# Editing an antibody Fv against a TerB family protein

The target is a TerB family tellurite resistance protein from Flavobacteriaceae.

Target sequence: MENTALNTTLFENLGKVFYAIANADRNLHENEIARLKAEIEKYWKPIFAEAPYSMAYYIWHAFERCRSNKLAADKAFEEFALYFEQEPGPFTAEIRQLILDTANAIAAAYADKNKSELILLAKLQLLLK

Starting Fv, numbered sequentially along each chain: VH: QVQLVQSGAEVKKPGASVKVSCKASGYSYFINLIHWVRQAPGQGLEWIGKINLESGKAHFNQKFEDRATLTVDRSTSTVYMELSSLRSEDTAVYYCAKQSLSSLGYWGQGTTVTVSS VL: DIQMTQSPSSLSASVGDRVTITCRTSGNVDIYLAWYQQKPGKAPKLLIYNVKRLRDAVPSRFSGSGSGTDYTLTISSLQPEDFATYYCQHSGELPWTFGGGTKVEIK

The predicted pose of the binder on its target:
């Protein structure tokens, strides 16, 4: 019961960090959005298939809010980092690895990873370590 | 800190039923799916089914669907697996396990069920 | 149901040996493949999930690989505590099924 309610805040914060990676160079490409969609469908959705809510809805809602507000990538990253530090319980080793895998997949979806993406990926790895 | 503690060993006669409990503690806030897997002596692992601790919704391996029942007592975070119409080939160690991502990350200690006449 | 065929069913090896265990599936299980270690009288222990990801605290001498219908568990330098039975398992659809197991014995 309590665990179901706590999961939606996690998914909103996942939307923020994935937005930060996709928008690291201030150029949000459809290939990165398409890759995030594929990662959610393949790796995330089966984990939460029996939840009474759509995890994808909360990820995309937060992602789209960040995009429509033109939130800076480093600000979105900082909001995720604050949540991680305040609420470390959700972030099991397996979840932390899946976040890193998803972020790397997004960054690789359009051309080679650029400097801005590599910096944020390195910061993410250090944060989740 | 997830722990699964199962009820003790059972000896049953053919045709009887057995009910094994699995108490979850150190409860994760993520998906609370408890699976049941059995292992006959000297044999491999066989998936019986799973149950959602929050909703009580269960899914079964078709092989067991007519004889297996999974229930949950949410107040104690305890799952029960009942297997009816027992036969000698149901002799096995029965494990409960908690799902972690798409795998079984946490396991109970096992409950030996012996079916003999 | 997806059938899981492990090979070999048993093997004998010495400490320090490289051990390779294979798992073939009757249908594509994509990334939904895990490996478990089980010692006598104990519950199975998850080693590897999503084909190649090591569970926390699992030694780096364990590795997983494969795709589609062919998957491999490798122990690069066998240690005394690695003598056990290993099972592959898919979670790509219901029912979940396990391989028949591979018993790794001391030579």
């Amino acid at each position: 019961m309590e665990n179901t309610a706590l999961n939606t805040t996690l998914f909103e914060n996942l939307g923020k960090v994935f937005y930060a990676i996709a928008n690291a160079d201030r150029n949000l490409h459809e290939n990165e959005i398409a890759r995030l969609k594929a990662e959610i469908e393949k790796y995330w959705k089966p984990i939460f298939a029996e939840a009474p809510y759509s995890m994808a809805y909360y990820i995309w809602h937060a992602f789209e809010r960040c995009r429509s507000n033109k939130l800076a990538a480093d600000k979105a990253f900082e909001e995720f980092a604050l949540y991680f530090e305040q609420e470390p319980g959700p972030f099991t080793a397996e979840i932390r690895q899946l976040i890193l895998d998803t972020a790397n997949a997004i960054a690789a979806a359009y051309a080679d990873k650029n400097k801005s993406e590599l910096i944020l990926l390195a910061k993410l790895q250090l944060l989740l370590k | 800190q997830v722990q699964l503690v199962q009820s003790g060993a059972e000896v049953k006669k053919p045709g009887a039923s057995v009910k094994v409990s699995c108490k979850a503690s150190g409860y994760s806030y993520f998906i609370n799916l408890i699976h049941w897997v059995r292992q006959a002596p000297g044999q491999g692992l066989e998936w019986i089914g799973k149950i959602n601790l929050e909703s009580g919704k269960a899914h079964f391996n078709q092989k067991f669907e007519d004889r297996a029942t999974l229930t949950v007592d949410r107040s104690t975070s305890t799952v029960y697996m009942e297997l009816s119409s027992l036969r000698s080939e149901d002799t096995a160690v029965y494990y409960c396990a908690k799902q972690s991502l798409s795998s079984l990350g946490y396991w109970g200690q096992g409950t030996t069920v012996t079916v003999s006449s | 149901d997806i059938q899981m065929t492990q090979s070999p069913s048993s093997l004998s090896a010495s400490v320090g040996d490289r051990v390779t265990i294979t798992c073939r599936t009757s249908g594509n299980v994509d990334i939904y493949l895990a490996w478990y270690q089980q010692k006598p009288g104990k519950a199975p222990k998850l080693l590897i999930y999503n084909v190649k990801r090591l569970r926390d605290a699992v030694p780096s001498r364990f590795s997983g690989s494969g795709s589609g219908t062919d998957y491999t568990l490798t122990i690069s330098s066998l240690q005394p505590e690695d003598f056990a039975t290993y099972y592959c398992q898919h979670s790509g659809e219901l029912p979940w099924t396990f391989g028949g197991g591979t018993k790794v014995e001391i030579k």

Every structure here is predicted, and every binding outcome comes from scoring the modelled interface, not from measurement.

## The VH loops and the target's hydrophobic patch

The first mutant carries VH L101->F in CDR-H3, and predicted affinity decreases sharply. The leucine rests against target I47, E94 and I95, whereas the phenylalanine version cannot be placed reliably. A rigid aromatic ring may be too large for this space. The starting design remains the incumbent.

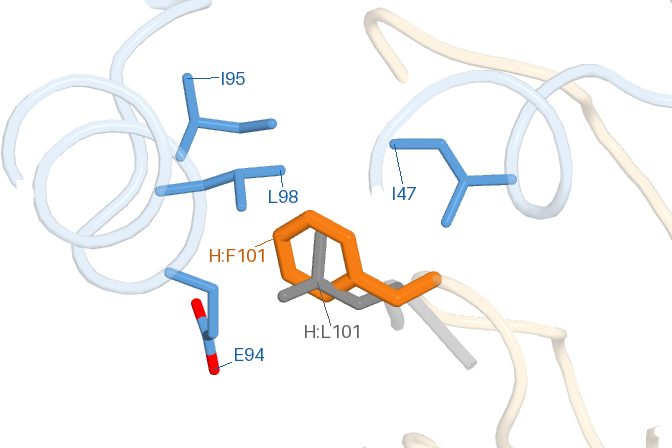
VH L101->F, with the old side chain in gray, the new one in orange and target I47, E94, I95 and L98 in blue. In every panel, a dashed line is a polar contact in that particular model; the discussion ignores those that don't recur across predictions.

VH Y29->V, in CDR-H1, leaves predicted affinity about the same. Tyrosine lies against target G89 and P90; valine keeps P90, adds L6 and makes a backbone hydrogen bond to N7. VH E54 gains a hydrogen bond to target N3, but VH L33 and N52 lose contact with target E50. Gains and losses may cancel, and the edit is not kept.

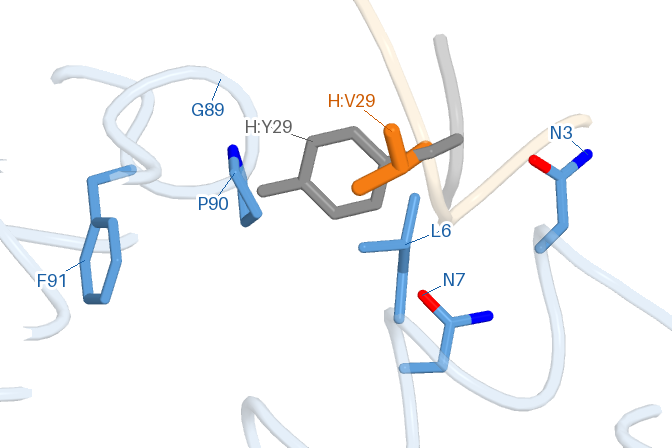
VH Y29->V beside target L6, N7, G89 and P90.

With VH Y29->T + VH F30->V, the Fv is predicted to bind more tightly and becomes the incumbent. Threonine gives up the tyrosine's packing and only grazes target T92. Valine retains the phenylalanine's contacts with target N7, L10, F48 and P90, loses I95 and adds a backbone hydrogen bond to N7. The hydrogen bond from VH N52 to target E50 disappears. Smaller side chains may let the loop settle closer, though neither edit can be credited alone.

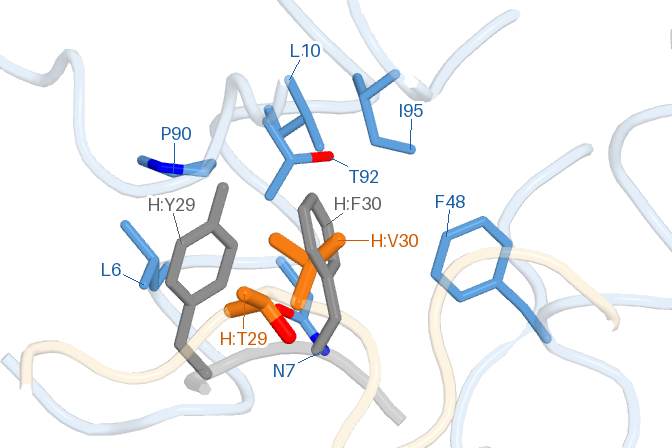
VH Y29->T + VH F30->V with target N7, L10, F48, P90, T92 and I95.

VH I31->P + VH K50->S is far inferior by the score. In the incumbent, VH I31 sits against target I47 and F48, while VH K50 in CDR-H2 forms a salt bridge with target E50. The mutant yields no trustworthy arrangement of the complex. Altered hydrophobic packing, a constrained backbone or the missing charge could each be responsible.

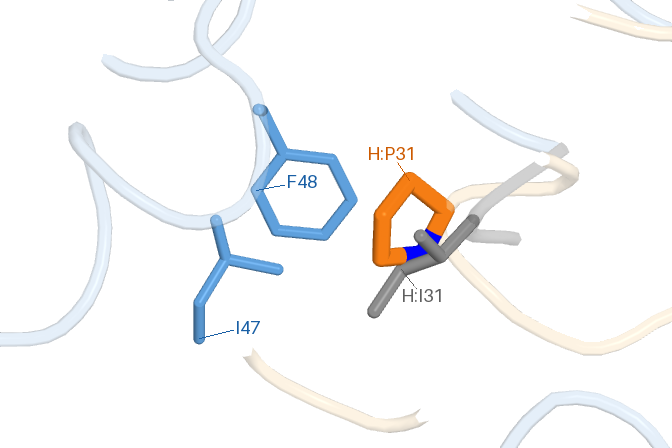
The VH I31->P edit next to target I47 and F48.

For VH Y27->F, in CDR-H1, predicted affinity is essentially unchanged. Neither ring makes a lasting contact with the target, so the hydroxyl probably contributes little to the interface. The incumbent keeps its tyrosine.

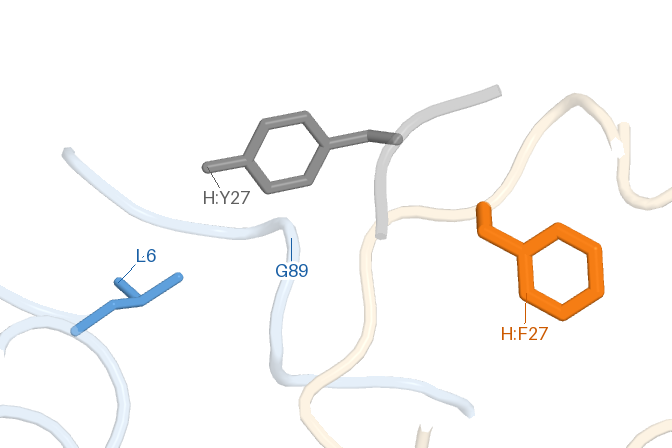
VH Y27->F, shown with target L6 and G89.

VH V30->P is expected to enhance affinity and is carried forward. Proline preserves the backbone hydrogen bond to target N7 and the packing against L10, F48 and P90, while trading packing on N7 for I95. Elsewhere, VH N32 and E54 gain hydrogen bonds to target N3 and T4, respectively. The compact ring plausibly fits the hydrophobic patch while steadying the loop, and its carbonyl can still accept a hydrogen bond.

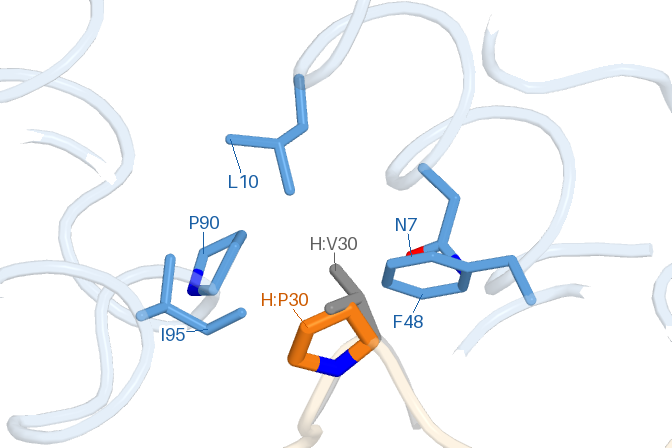
VH V30->P among target N7, L10, F48, P90 and I95.

## The VL contacts, CDR-H2 and CDR-H3

Predicted affinity decreases steeply with VL R55->K + VL P95->S. In CDR-L2, lysine reproduces the arginine's packing and salt bridge with target E94, and VL position 95 in CDR-L3 has no stable target contact before or after. A hydrogen bond from VH H59 to target E50 is lost. Removing the proline might disturb neighbouring loops, but the contacts at the edited sites do not explain so large a drop.

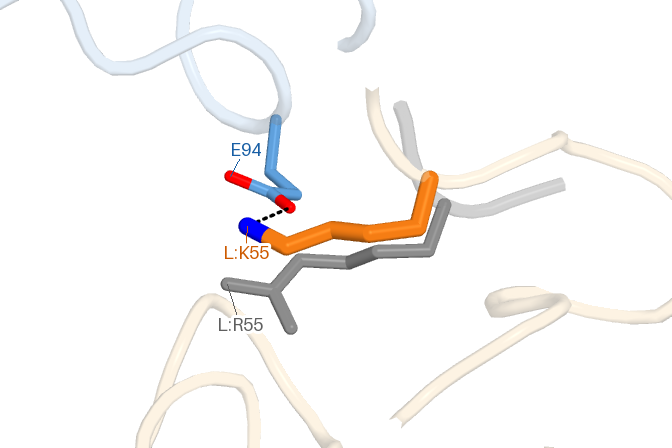
The VL R55->K edit opposite target E94.

The mutant VH Y106->F + VL Y49->F is predicted to bind more weakly. VH position 106, in CDR-H3, loses its faint contact with target T92 and E94. In the framework, VL F49 still lies against target E94 and adds Q97. VL D56 gains a salt bridge to target R96, yet VH L101 comes away from target I95. Both edits remove a hydroxyl, and this pair cannot show which removal matters.

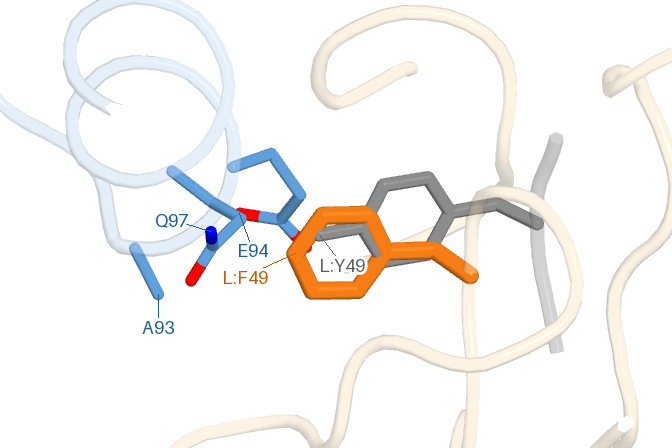
The VL Y49->F edit near target A93, E94 and Q97.

VL D30->N + VL Y32->F, both in CDR-L1, is expected to reduce affinity greatly. The incumbent holds target K42 through a salt bridge from VL D30 and a hydrogen bond from VL Y32 to the lysine's backbone. Neutral asparagine only brushes that lysine, and phenylalanine rests on target P46 instead. VH N32 also loses its bond to target N3. Releasing the polar hold on target K42 is the likely cost, with each edit's share unknown.

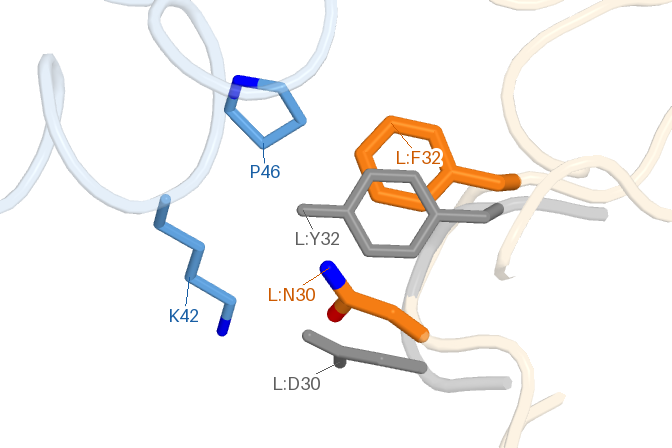
VL D30->N + VL Y32->F alongside target K42 and P46.

Combining VH E54->Q + VL Y49->N gives a mutant that is inferior by the score. In CDR-H2, glutamine keeps a hydrogen bond to target T4 and packs against N3, but lacks the glutamate's bond to the T4 backbone. The short VL asparagine no longer reaches target E94, and VH L101 again loses target I95. Either edit could account for the decline.

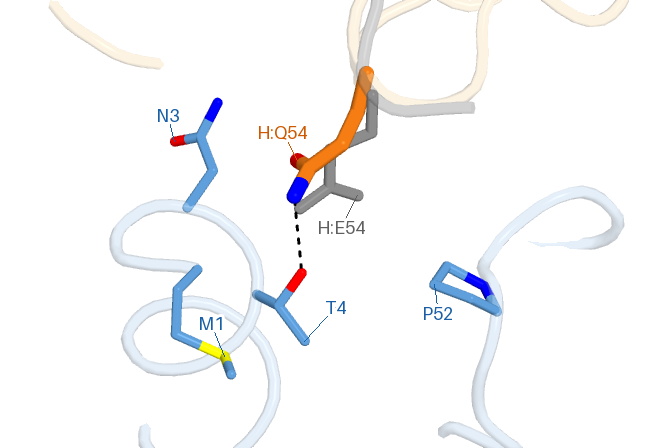
The VH E54->Q edit with target M1, N3, T4 and P52.

VH L101->F, now made on the incumbent carrying VH T29 and P30, is predicted to bind far more weakly. Leucine still nestles against target I47, E94 and I95, and phenylalanine again leaves the binding geometry uncertain. The same result with two versions of CDR-H1 suggests a local limit on size or shape.

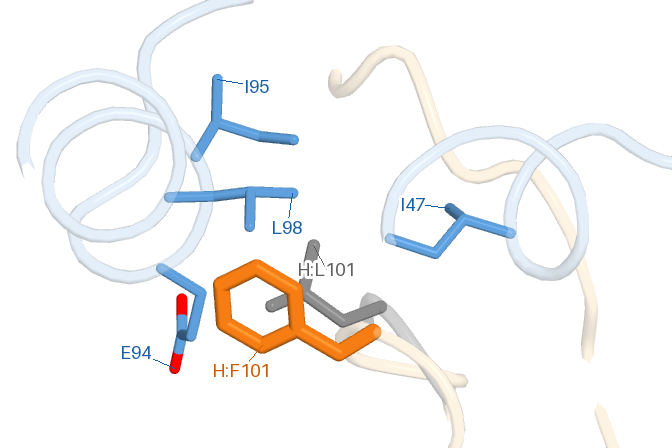
VH L101->F amid target I47, E94, I95 and L98.

After VL R55->N, predicted affinity decreases by a wide margin. Arginine both lies against target E94 and pairs with its charge; with asparagine, no dependable model of the complex emerges. A short, neutral side chain cannot make that salt bridge, which may explain the loss. The earlier lysine mutant kept the bridge and also fared poorly, although its second edit clouds the comparison.

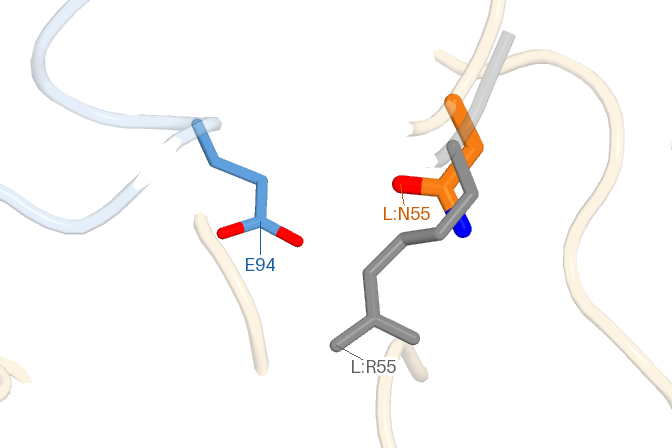
VL R55->N facing target E94.

## CDR-H1 and the CDR-L2 region

VH T29->I is expected to reduce affinity. In the incumbent, threonine has settled against target T92, whereas isoleucine leaves it and only skims L6 and N7. The hydrogen bond from VH N32 to target N3 goes too. Tyrosine and valine scored alike here in the starting loop, so size alone seems a poor explanation; threonine may simply suit the loop as it lies with VH P30.

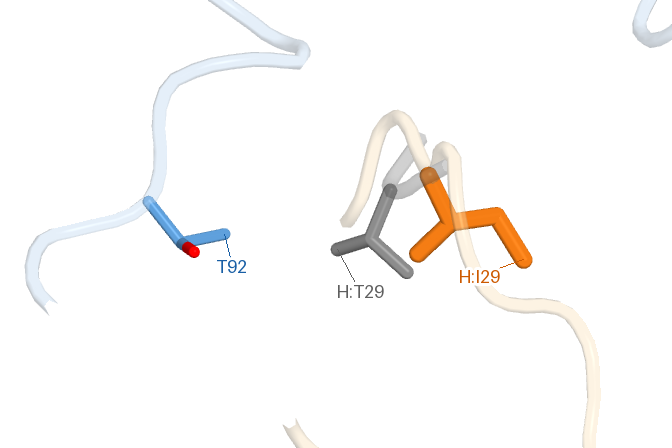
VH T29->I, drawn with target T92.

On its own, VL Y49->F is inferior by the score. The ring again contacts target E94 and Q97, and VL D56 again bridges to target R96. VH T29 and E54 even gain hydrogen bonds to target N3. However, VH L101 loses target I95, as in every mutant that replaces VL Y49. The tyrosine may help position CDR-H3, and the added polar contacts apparently do not compensate.

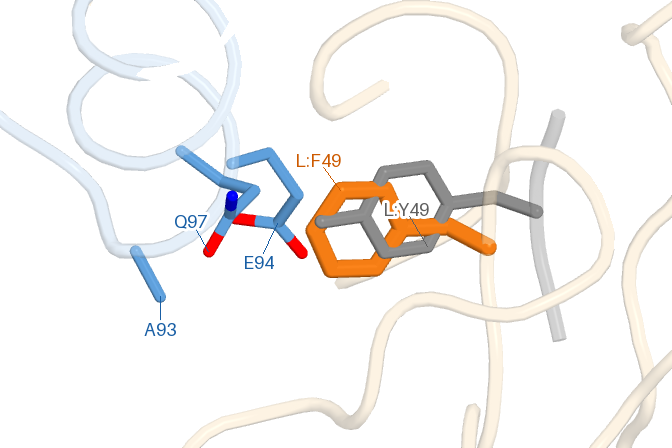
VL Y49->F beside target A93, E94 and Q97.

VH S28->R makes no appreciable difference to predicted affinity and is not retained. Serine has only glancing contact with target N3, L6 and G89, while arginine lies along N3 and L6. Its charge finds no salt-bridge partner, and extra packing at this edge seems to be worth little.

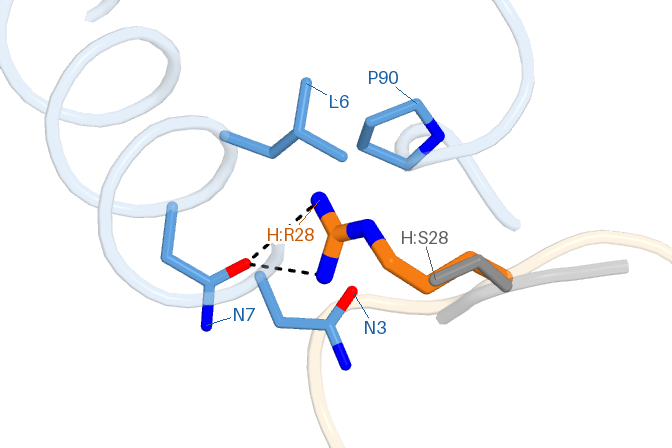
VH S28->R near target N3, L6, N7 and P90.

With VL R53->Y in CDR-L2, the Fv is predicted to bind much more weakly. Both side chains lean on target Q97, but the salt bridge to target D101 becomes a hydrogen bond. Since the partners stay the same, the positive charge is probably what this acidic site favors.

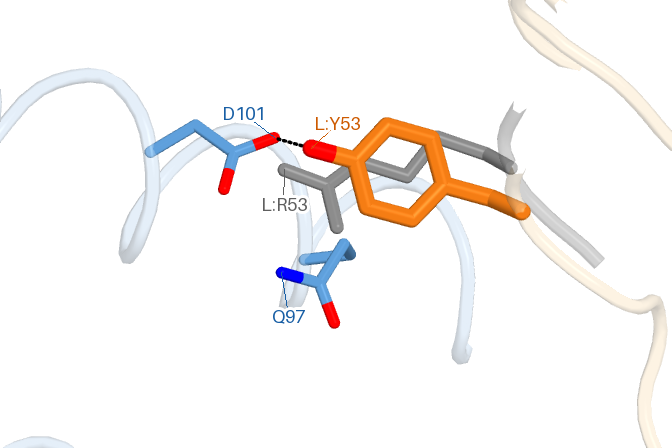
VL R53->Y with target Q97 and D101.

VH L33->N, in CDR-H1, increases predicted affinity substantially and joins the incumbent. Leucine scarcely reaches target E50, whereas asparagine hydrogen-bonds to it. CDR-H2 also engages more fully: VH N52 packs against target E50, VH S55 bonds to that residue's backbone, and VH E54 meets target P52. An amide suits a carboxylate better than a hydrocarbon does, and may let this target loop seat against both CDRs.

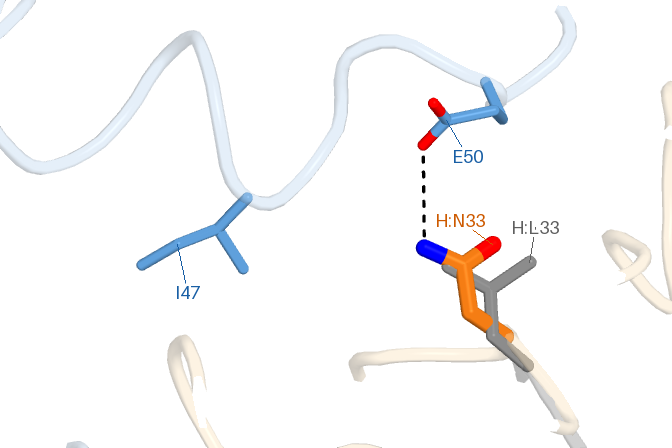
VH L33->N next to target I47 and E50.

## The whole interface

The best design overall carries VH Y29->T + VH F30->P + VH L33->N, with the proline reached by way of valine. It is far superior to the start by the score, and its interface is predicted with confidence.

Final Fv: VH: QVQLVQSGAEVKKPGASVKVSCKASGYSTPINNIHWVRQAPGQGLEWIGKINLESGKAHFNQKFEDRATLTVDRSTSTVYMELSSLRSEDTAVYYCAKQSLSSLGYWGQGTTVTVSS VL: DIQMTQSPSSLSASVGDRVTITCRTSGNVDIYLAWYQQKPGKAPKLLIYNVKRLRDAVPSRFSGSGSGTDYTLTISSLQPEDFATYYCQHSGELPWTFGGGTKVEIK

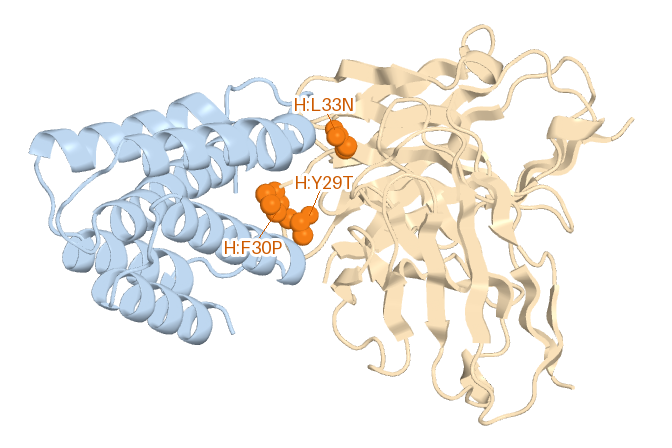
The final complex, with the target in pale blue, the Fv in pale orange and the side chains that differ from the start as orange spheres.

The predictions favor compact nonpolar side chains against the target's hydrophobic patch of L10, I47, F48, P90 and I95. VH P30, I31 and L101 cover it, with VH T29 alongside on target T92. Around target E50 they favor polar partners: asparagine at VH 33, lysine at VH 50 and a serine hydrogen bond from VH 55. On the VL side they favor complementary charges, with D30 facing target K42, R53 facing target D101 and R55 facing target E94, supported by tyrosines at VL 32 and 49.

The single edits to avoid, by these predictions, are phenylalanine at VH 101, isoleucine at VH 29, loss of the VL Y49 hydroxyl, and the neutral replacements tried at VL 53 and 55. The case for keeping VH I31 and K50 and VL D30, Y32 and P95 is less certain, because each was changed only as part of a pair. Added contacts at the rim are not enough by themselves to raise predicted affinity; the favored designs keep the salt bridges and match each side chain's size and polarity to the surface it faces.